Changing a minibinder against a Pedobacter TonB domain protein

The target is a TonB C-terminal domain-containing protein from Pedobacter.

Target sequence: MFKTLLVIFFLLLNTQSYSQIRTQDVVVDWKKAKKNHVYNSNEVDERAHFPHGESAWRKYLLDKSRYPKMDKKFQVKGKVYLSMVVEKDGSITDLVIWRGLNSQCDEDALWLIKSSGKWIPAVLKKKMVRSKVHPAINYGSI

Starting binder sequence: MKSVEEALEEAAEAFGDLNPEEAELLMDAVFFFAQLSKRELREFGEEVERVGLEDKERLREIARKYGMDEDLEEEFVENPEIFVEVYRIVYER

Predicted complex (target, then binder):
């Protein structure tokens, strides 16, 4: 029911917005829009990543994860999927749980990302760009 | 090329109803491919096409080269056709 109402509301908004957009000139500062754009990883030449690569990332997770200290009922096998933006300066913004596992694993995953420091930003056409990154942190496998 | 959200929507439509284990595999595959750069996606597709889907040892080498974790590597080697379809959703559509 609630999802159906959201879809109907979205369709109504798009119909009205489409008509209004066609009658209004939207002034877009193309240089500012390009500067602020967030790229998907598959749109860039080099993806954003943790410094020193995947093996360093896996070591960081093993060293820092609080999983071994969680209550046993939270020590399950699965993944926490996150969404974040890696900024041009390597800082992380817009960090959210995309699909969680349980409360302690989710808190640990957020903390691991927040504590990881600066990442290497994505590169497109030899320039550092903002990019959307979706980390998945594996729990209970190792 | 598609965002994770767009790829998941198309994959859900393409694969139909899945049990929880199959849904996890699909999500893992989508997240993996959507994270690769456009160069990595192109190179991955070229390598798999060269090797074919029946040479499990070569497929495992490709999986490791592109950073699949052990669980994902096993799923790829055992179910490569699913991964090829997800790849096409992310790369070609």
């Amino acid at each position: 029911m609630f999802k159906t109402l959201l879809v109907i509301f979205f369709l109504l908004l798009n119909t009205q917005s489409y008509s209004q957009i066609r009658t209004q000139d939207v002034v877009v500062d193309w240089k500012k829009a390009k500067k602020n754009h967030v790229y998907n990883s598959n749109e860039v030449d080099e993806r954003a990543h943790f410094p020193h690569g995947e093996s360093a990332w896996r070591k960081y997770l093993l060293d820092k994860s609080r999983y071994p200290k969680m209550d046993k009922k939270f020590q399950v096998k699965g993944k926490v999927y996150l969404s974040m933006v890696v900024e041009k300066d390597g800082s992380i913004t817009d960090l959210v749980i995309w699909r969680g596992l349980n409360s302690q694993c989710d808190e640990d995953a957020l903390w691991l990302i927040k504590s990881s420091g600066k990442w290497i930003p994505a590169v497109l056409k030899k320039k550092m760009v903002r990019s959307k990154v979706h980390p998945a942190i594996n729990y209970g496998s190792i | 090329m598609k965002s994770v959200e767009e790829a998941l929507e198309e994959a859900a439509e393409a694969f139909g109803d899945l049990n929880p284990e199959e849904a996890e595999l699909l999500m893992d595959a989508v997240f993996f491919f959507a994270q690769l750069s456009k160069r990595e996606l192109r190179e991955f597709g070229e390598e798999v096409e060269r090797v074919g889907l029946e040479d499990k040892e070569r497929l495992r080498e490709i999986a490791r080269k592109y950073g699949m974790d052990e669980d994902l590597e096993e799923e790829f080697v055992e179910n490569p056709e699913i991964f090829v379809e997800v790849y096409r959703i992310v790369y070609e559509r």

All structures and binding effects described here were predicted by computer, and none was measured in an experiment.

The first design carried D28Y and scored about level with the starting binder, which remained the template, the sequence on which further changes were made. In the binder's second helix, Asp28 had formed a salt bridge with target Lys79 and a hydrogen bond with target Tyr81. Tyrosine gave up both but still rested against Lys79. That lysine found a new salt bridge partner in binder Asp71, which may have offset the loss.

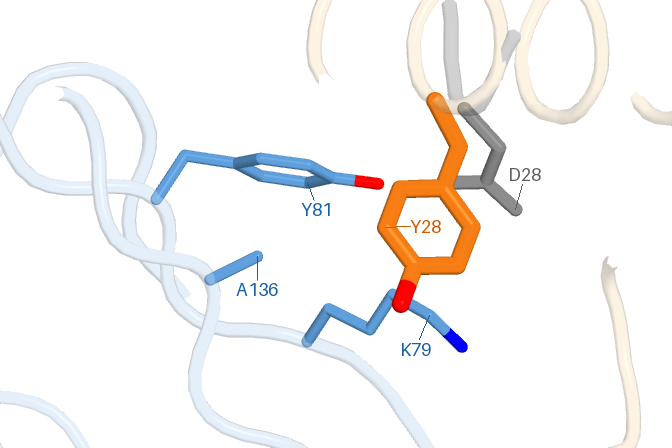
D28Y near target Lys79 and Tyr81, with the old binder laid onto the new pose, the old side chain in gray, the new one in orange and target residues in blue. Throughout, dashed lines are the polar contacts of just the one model drawn; the text follows the consensus of the predictions, so the two can differ.

Q35F and D69P together were predicted to impair binding severely. Binder Gln35, in the second helix, had hydrogen bonded to both the backbone and side chain of target His134, while Asp69, in a binder loop, had paired with target Lys79. Neither new side chain can supply those polar interactions. The binder could no longer be placed reliably, and either change could have been responsible.

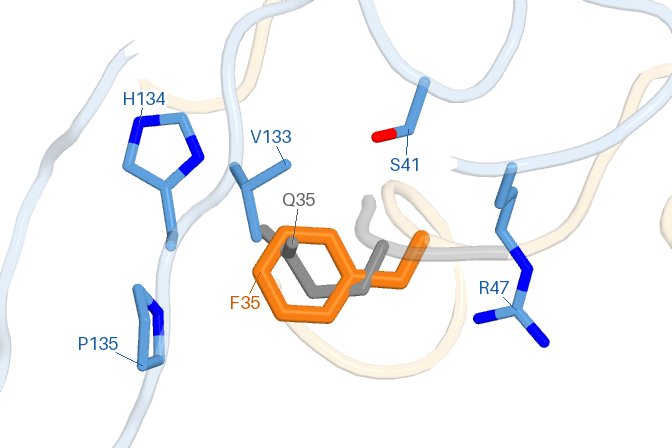
Q35F beside target Val133, His134 and Pro135.

A design with E5Y, S37R and G67M scored below the template. Binder Glu5 had hydrogen bonded to target Trp98 and binder Ser37 to the backbone of target Asp45, while binder Gly67 had just grazed target Arg58. All the replacements were larger, so crowding was a possible cause, but the modelled complex was too uncertain to show it.

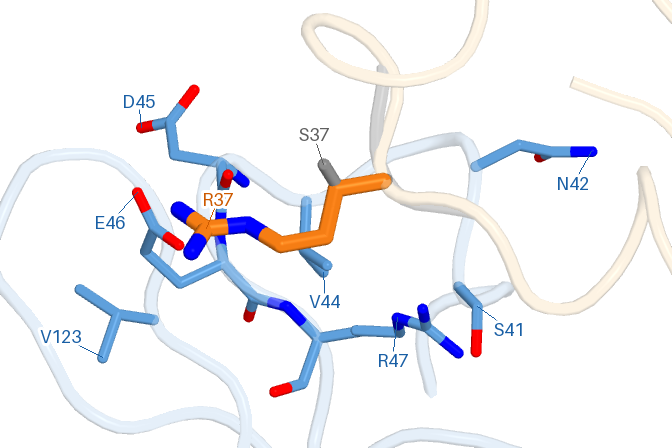
S37R among target Val44, Asp45, Glu46 and Arg47, with the variant laid onto the template's pose.

V4H alone made a far poorer predicted binder. Val4, in the binder's first helix, had sat against target His134, and with histidine in its place no dependable binding arrangement emerged. A polar ring was probably a bad substitute for a compact hydrophobic side chain here.

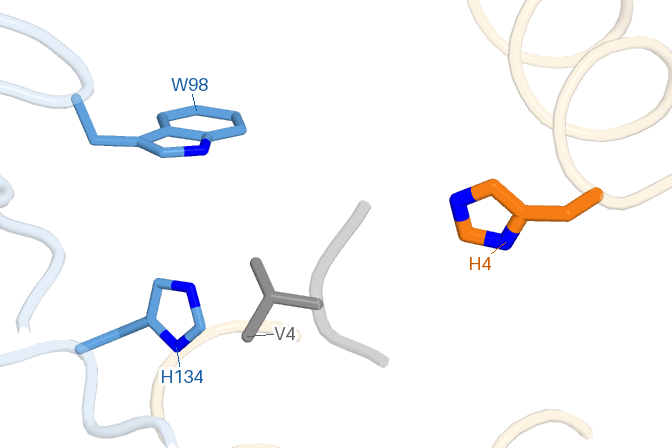
V4H beside target Trp98 and His134, with the variant overlaid on the template's pose.

At the same position, V4Q was predicted to be harmful, though less so than histidine. The binder's placement was again uncertain. Glutamine is flexible and has no ring, so the two results suggested that polarity, and not just shape, was unwelcome against target His134.

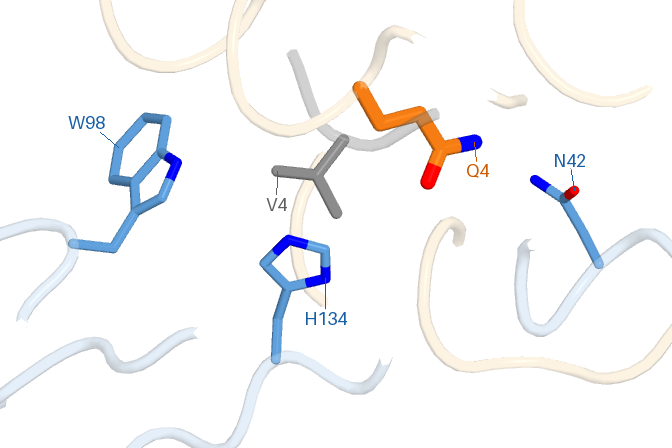
V4Q near target Asn42, Trp98 and His134, with the variant set onto the template's pose.

Combining V4L, E5Q and E24R left predicted binding about the same, and the template stayed. Binder Leu4 reached target Trp98 as well as His134, consistent with a hydrophobic preference. Meanwhile, binder Gln5 lost the hydrogen bond to Trp98, and binder Arg24 lost the glutamate's hydrogen bond to target Tyr81 and salt bridge with target Arg99. Gains and losses may have cancelled, or those polar contacts may have mattered little.

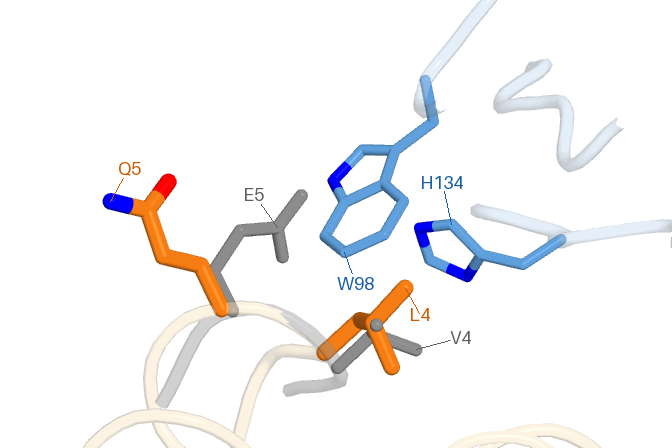
V4L and E5Q alongside target Trp98 and His134.

The pair V4S and G67N scored below the template. There was no trustworthy pose from which to read new contacts. Serine offers less hydrophobic surface than the valine that had met target His134, which fitted the earlier pattern, although the loss of the binder's loop glycine near target Arg58 could also have contributed.

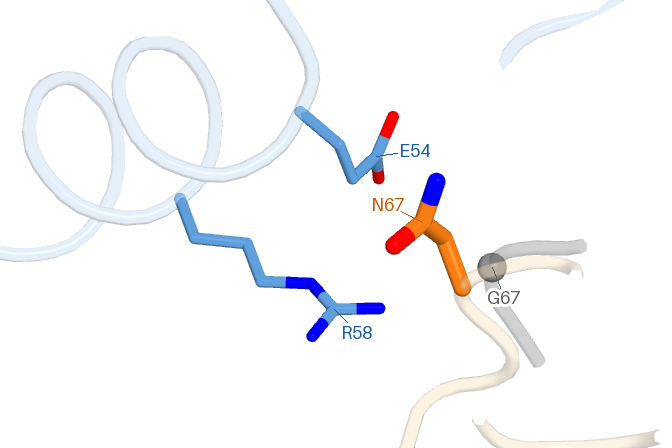
G67N near target Glu54 and Arg58.

E24I, F31H and R39Y, made together, were predicted to be very harmful. Phe31, in the binder's second helix, had nestled against target Tyr81, Trp98 and His134, and binder Glu24 and Arg39 had formed salt bridges with target Arg99 and Glu46, respectively. The design removed those charges and put a more polar ring at the aromatic patch. Its position on the target was unresolved, and the effects could not be separated.

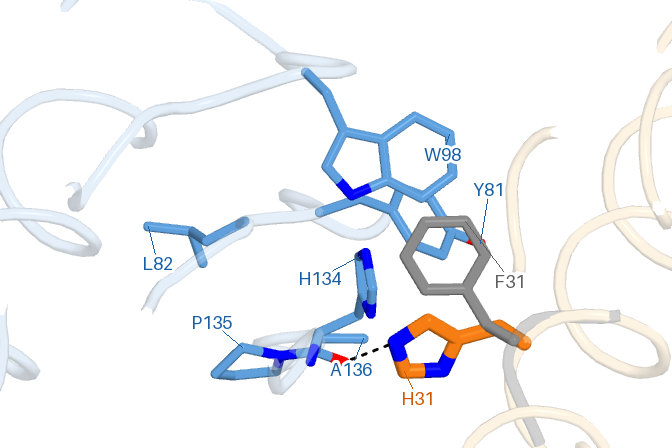
F31H amid target Tyr81, Trp98 and His134.

K2L with E10A was predicted to be harmless, but brought no clear gain and was not kept. Binder residue 2 hydrogen bonded to target Asn42 through its backbone, which leucine could do as well as lysine. Binder residue 10 had no stable contact with the target in either form.

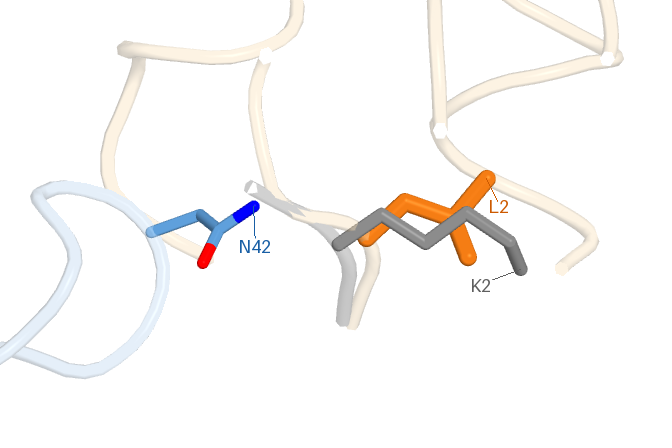
K2L next to target Asn42.

With M1R and M27W, the design was a poorer predicted binder. Binder Met1 had leaned on target Asn42, and binder Met27, in the second helix, on target Tyr81, Trp98 and Arg99. One change added charge and the other bulk, but without a reliable pose the contacts could not say which mattered.

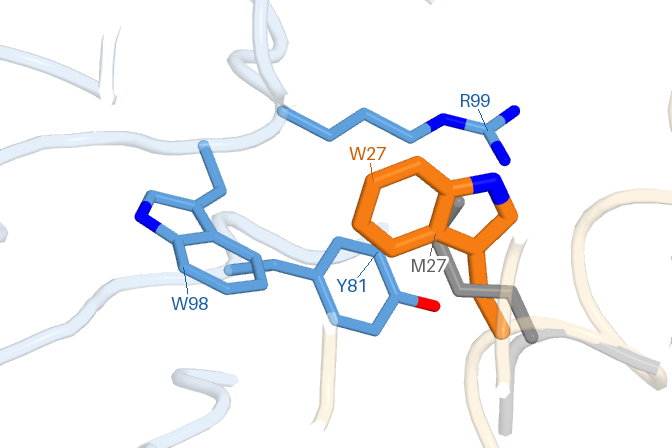
M27W near target Tyr81, Trp98 and Arg99.

Q35N, L36G and D71T together scored above the template, and this design replaced it. The shorter binder Asn35 still touched target His134 and hydrogen bonded to its backbone. Binder Gly36 kept the backbone-to-backbone bond with target Asn42, and binder Thr71 exchanged the aspartate's contacts with target Lys77 and Ser141 for a bond to the backbone of target Ile142. Binder Glu24 and Asp69 lost polar interactions, so the contacts did not readily explain the gain. Perhaps glycine let the loop settle with less strain.

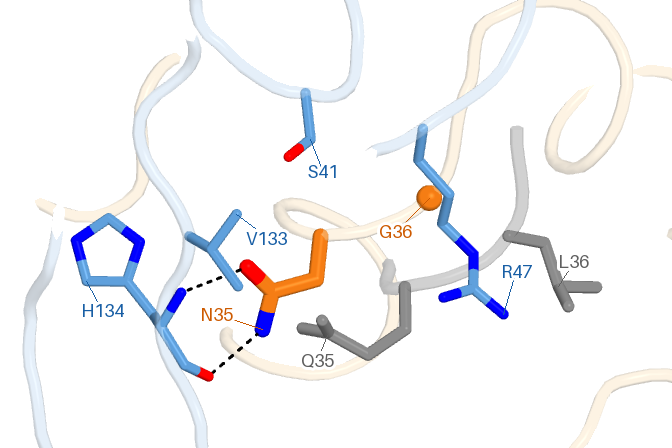
Q35N and L36G near target Ser41, Arg47, Val133 and His134.

M27W, now made alone, scored about the same as the new template and was set aside. Tryptophan covered target Tyr81, Trp98 and Arg99 just as methionine had, so there appeared to be room for a large ring. That cast suspicion on M1R in the earlier pair, though the template had also changed in between.

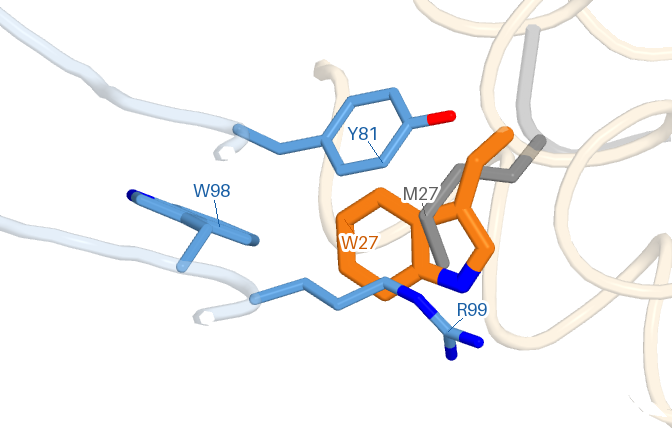
M27W with target Tyr81, Trp98 and Arg99 drawn.

K2Y and V4I were jointly predicted to improve binding, and both were carried forward. Binder Tyr2 lost the backbone bond to target Asn42 and only brushed that region. Binder Ile4 lay against target Trp98 and His134, as valine had in this template, and binder Glu75 gained a salt bridge with target Lys79. Isoleucine's extra carbon may have filled the space by the rings better, but it was not tested alone.

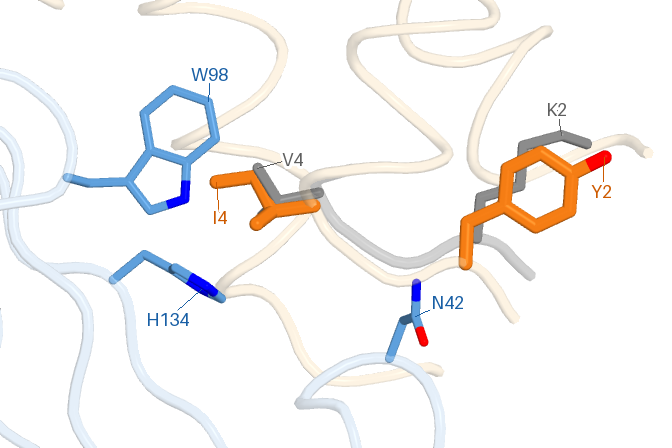
V4I and K2Y near target Asn42, Trp98 and His134.

The single change S37T gave a better predicted binder, which became the template. In the loop between the binder's second and third helices, Ser37 had by now been making only glancing contacts. Threonine settled against target Glu46 and Arg47, plausibly because its added methyl group could meet the carbon portions of those charged residues. The gain came even though binder Arg39 lost its salt bridge with Glu46.

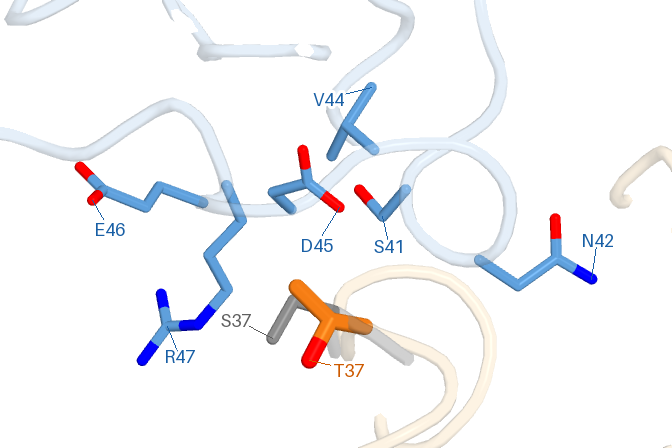
S37T beside target Val44, Asp45, Glu46 and Arg47.

A design combining E5D, N35Q and T71D scored far below the template. The shorter binder Asp5 hardly reached target Trp98, and binder Ile4 lost its contact with that ring too. Binder Gln35 kept its hold on target His134, while binder Asp71 hydrogen bonded to target Ser141 in place of threonine's contact with target Asn138. Uncovering Trp98 was one plausible cause. Another was the return to the starting residues at positions 35 and 71, which undid part of an earlier favorable combination.

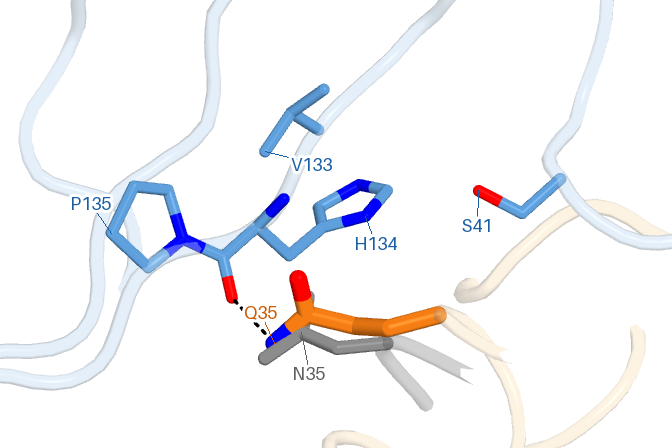
N35Q near target Ser41, Val133, His134 and Pro135.

L8I was predicted to be neutral, so the template kept its leucine. Both side chains reached from the binder's first helix to target Trp98, suggesting that this hydrophobic contact tolerated either branching pattern.

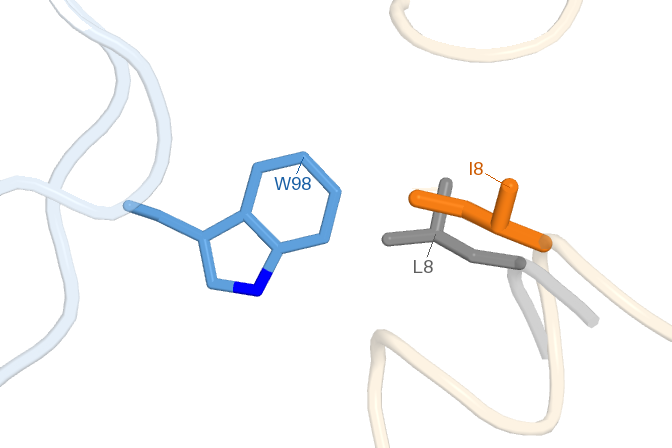
L8I next to target Trp98.

Together, L72T, Y87A and R93N scored above the template and were adopted. Leu72, in the binder's fifth helix, had made no lasting target contact, whereas threonine, with its hydroxyl group, hydrogen bonded to target Lys79. Binder Asp69 regained its salt bridge with that lysine, and binder Thr71 moved against it, although binder Glu75 let go. Binder Ala87 made no stable contact and binder Asn93 only skimmed target Asn42. The rearrangement around Lys79 was therefore the most visible explanation, but no change was isolated.

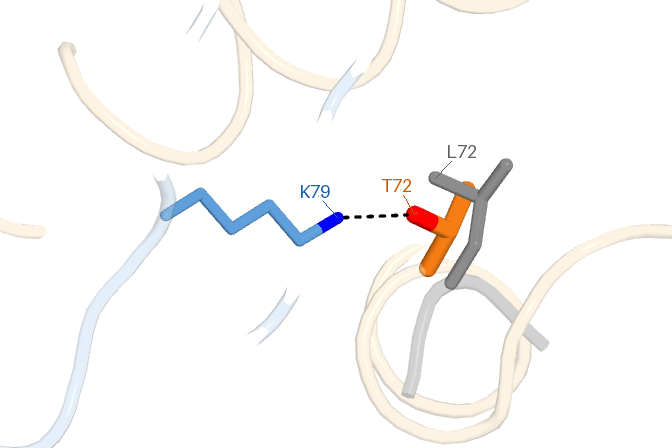
L72T beside target Lys79.

F31S with G36Q was predicted to impair binding. Binder Ser31 touched only target Tyr81, where phenylalanine had also spanned target Trp98 and His134, and binder Glu5 and Leu8 came away from Trp98 as well. Binder Gln36 preserved the backbone bond to target Asn42. The missing ring seemed the likelier cause, though replacing the loop glycine may have added a cost.

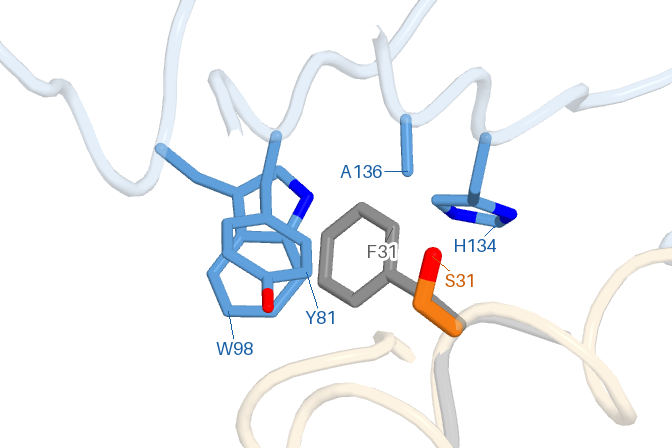
F31S near target Tyr81, Trp98 and His134, with the old binder laid onto the new pose.

F15L and M27I produced a better predicted binder, and both were kept. Binder Met27 had been touching target Tyr81 and Arg99, while isoleucine lay against Tyr81 and Trp98. Binder Asp28 also closed in on Tyr81, although binder Glu5 stopped resting on Trp98. A branched hydrophobic side chain may have fitted these rings more snugly. Binder residue 15 had no persistent target contact before or after, but an effect through the binder's own fold could not be excluded.

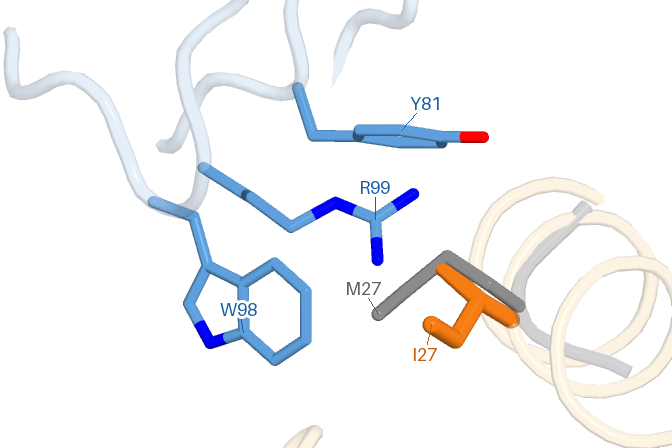
M27I alongside target Tyr81, Trp98 and Arg99.

That design was the best overall. It scored far above the starting binder, had a confidently predicted interface, and carried K2Y, V4I, F15L, M27I, Q35N, L36G, S37T, D71T, L72T, Y87A and R93N.

Final binder sequence: MYSIEEALEEAAEALGDLNPEEAELLIDAVFFFANGTKRELREFGEEVERVGLEDKERLREIARKYGMDETTEEEFVENPEIFVEVARIVYEN

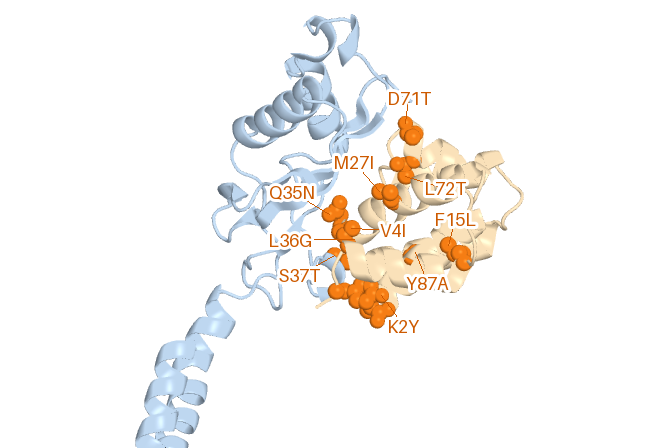
The whole final complex, with the target in pale blue, the binder in pale orange and side chains that differ from the start as orange spheres.

Above all, the predictions favored hydrophobic cover for the target's Tyr81, Trp98 and His134. Binder Phe31 spanned this patch, supported by Ile4, Leu8 and Ile27. Position 4 did best with an aliphatic side chain, whether valine, leucine or isoleucine. Position 8 accepted leucine or isoleucine, and position 27 accepted methionine, isoleucine and, in one template, tryptophan.

Along the target stretch from Ser41 to Arg47, the favored designs used compact residues and backbone hydrogen bonds. Binder Asn35 linked target Ser41 and His134, binder Gly36 bonded to target Asn42, and binder Thr37, the only change shown to help on its own, lay against target Glu46 and Arg47. In the final model, binder Arg39 and Glu40 matched those two charges. Target Lys79 was best served by acidic and hydroxyl-bearing neighbors, namely binder Asp28, Asp69, Thr71 and Thr72, although individual salt bridges came and went without an evident penalty.

The clearest thing to avoid was a polar residue at binder position 4. The predictions also disfavored designs that replaced Phe31 with histidine or serine, put phenylalanine at 35 or arginine at 37, or shortened Glu5 to aspartate, but each of those changes came with others, so those warnings are less certain.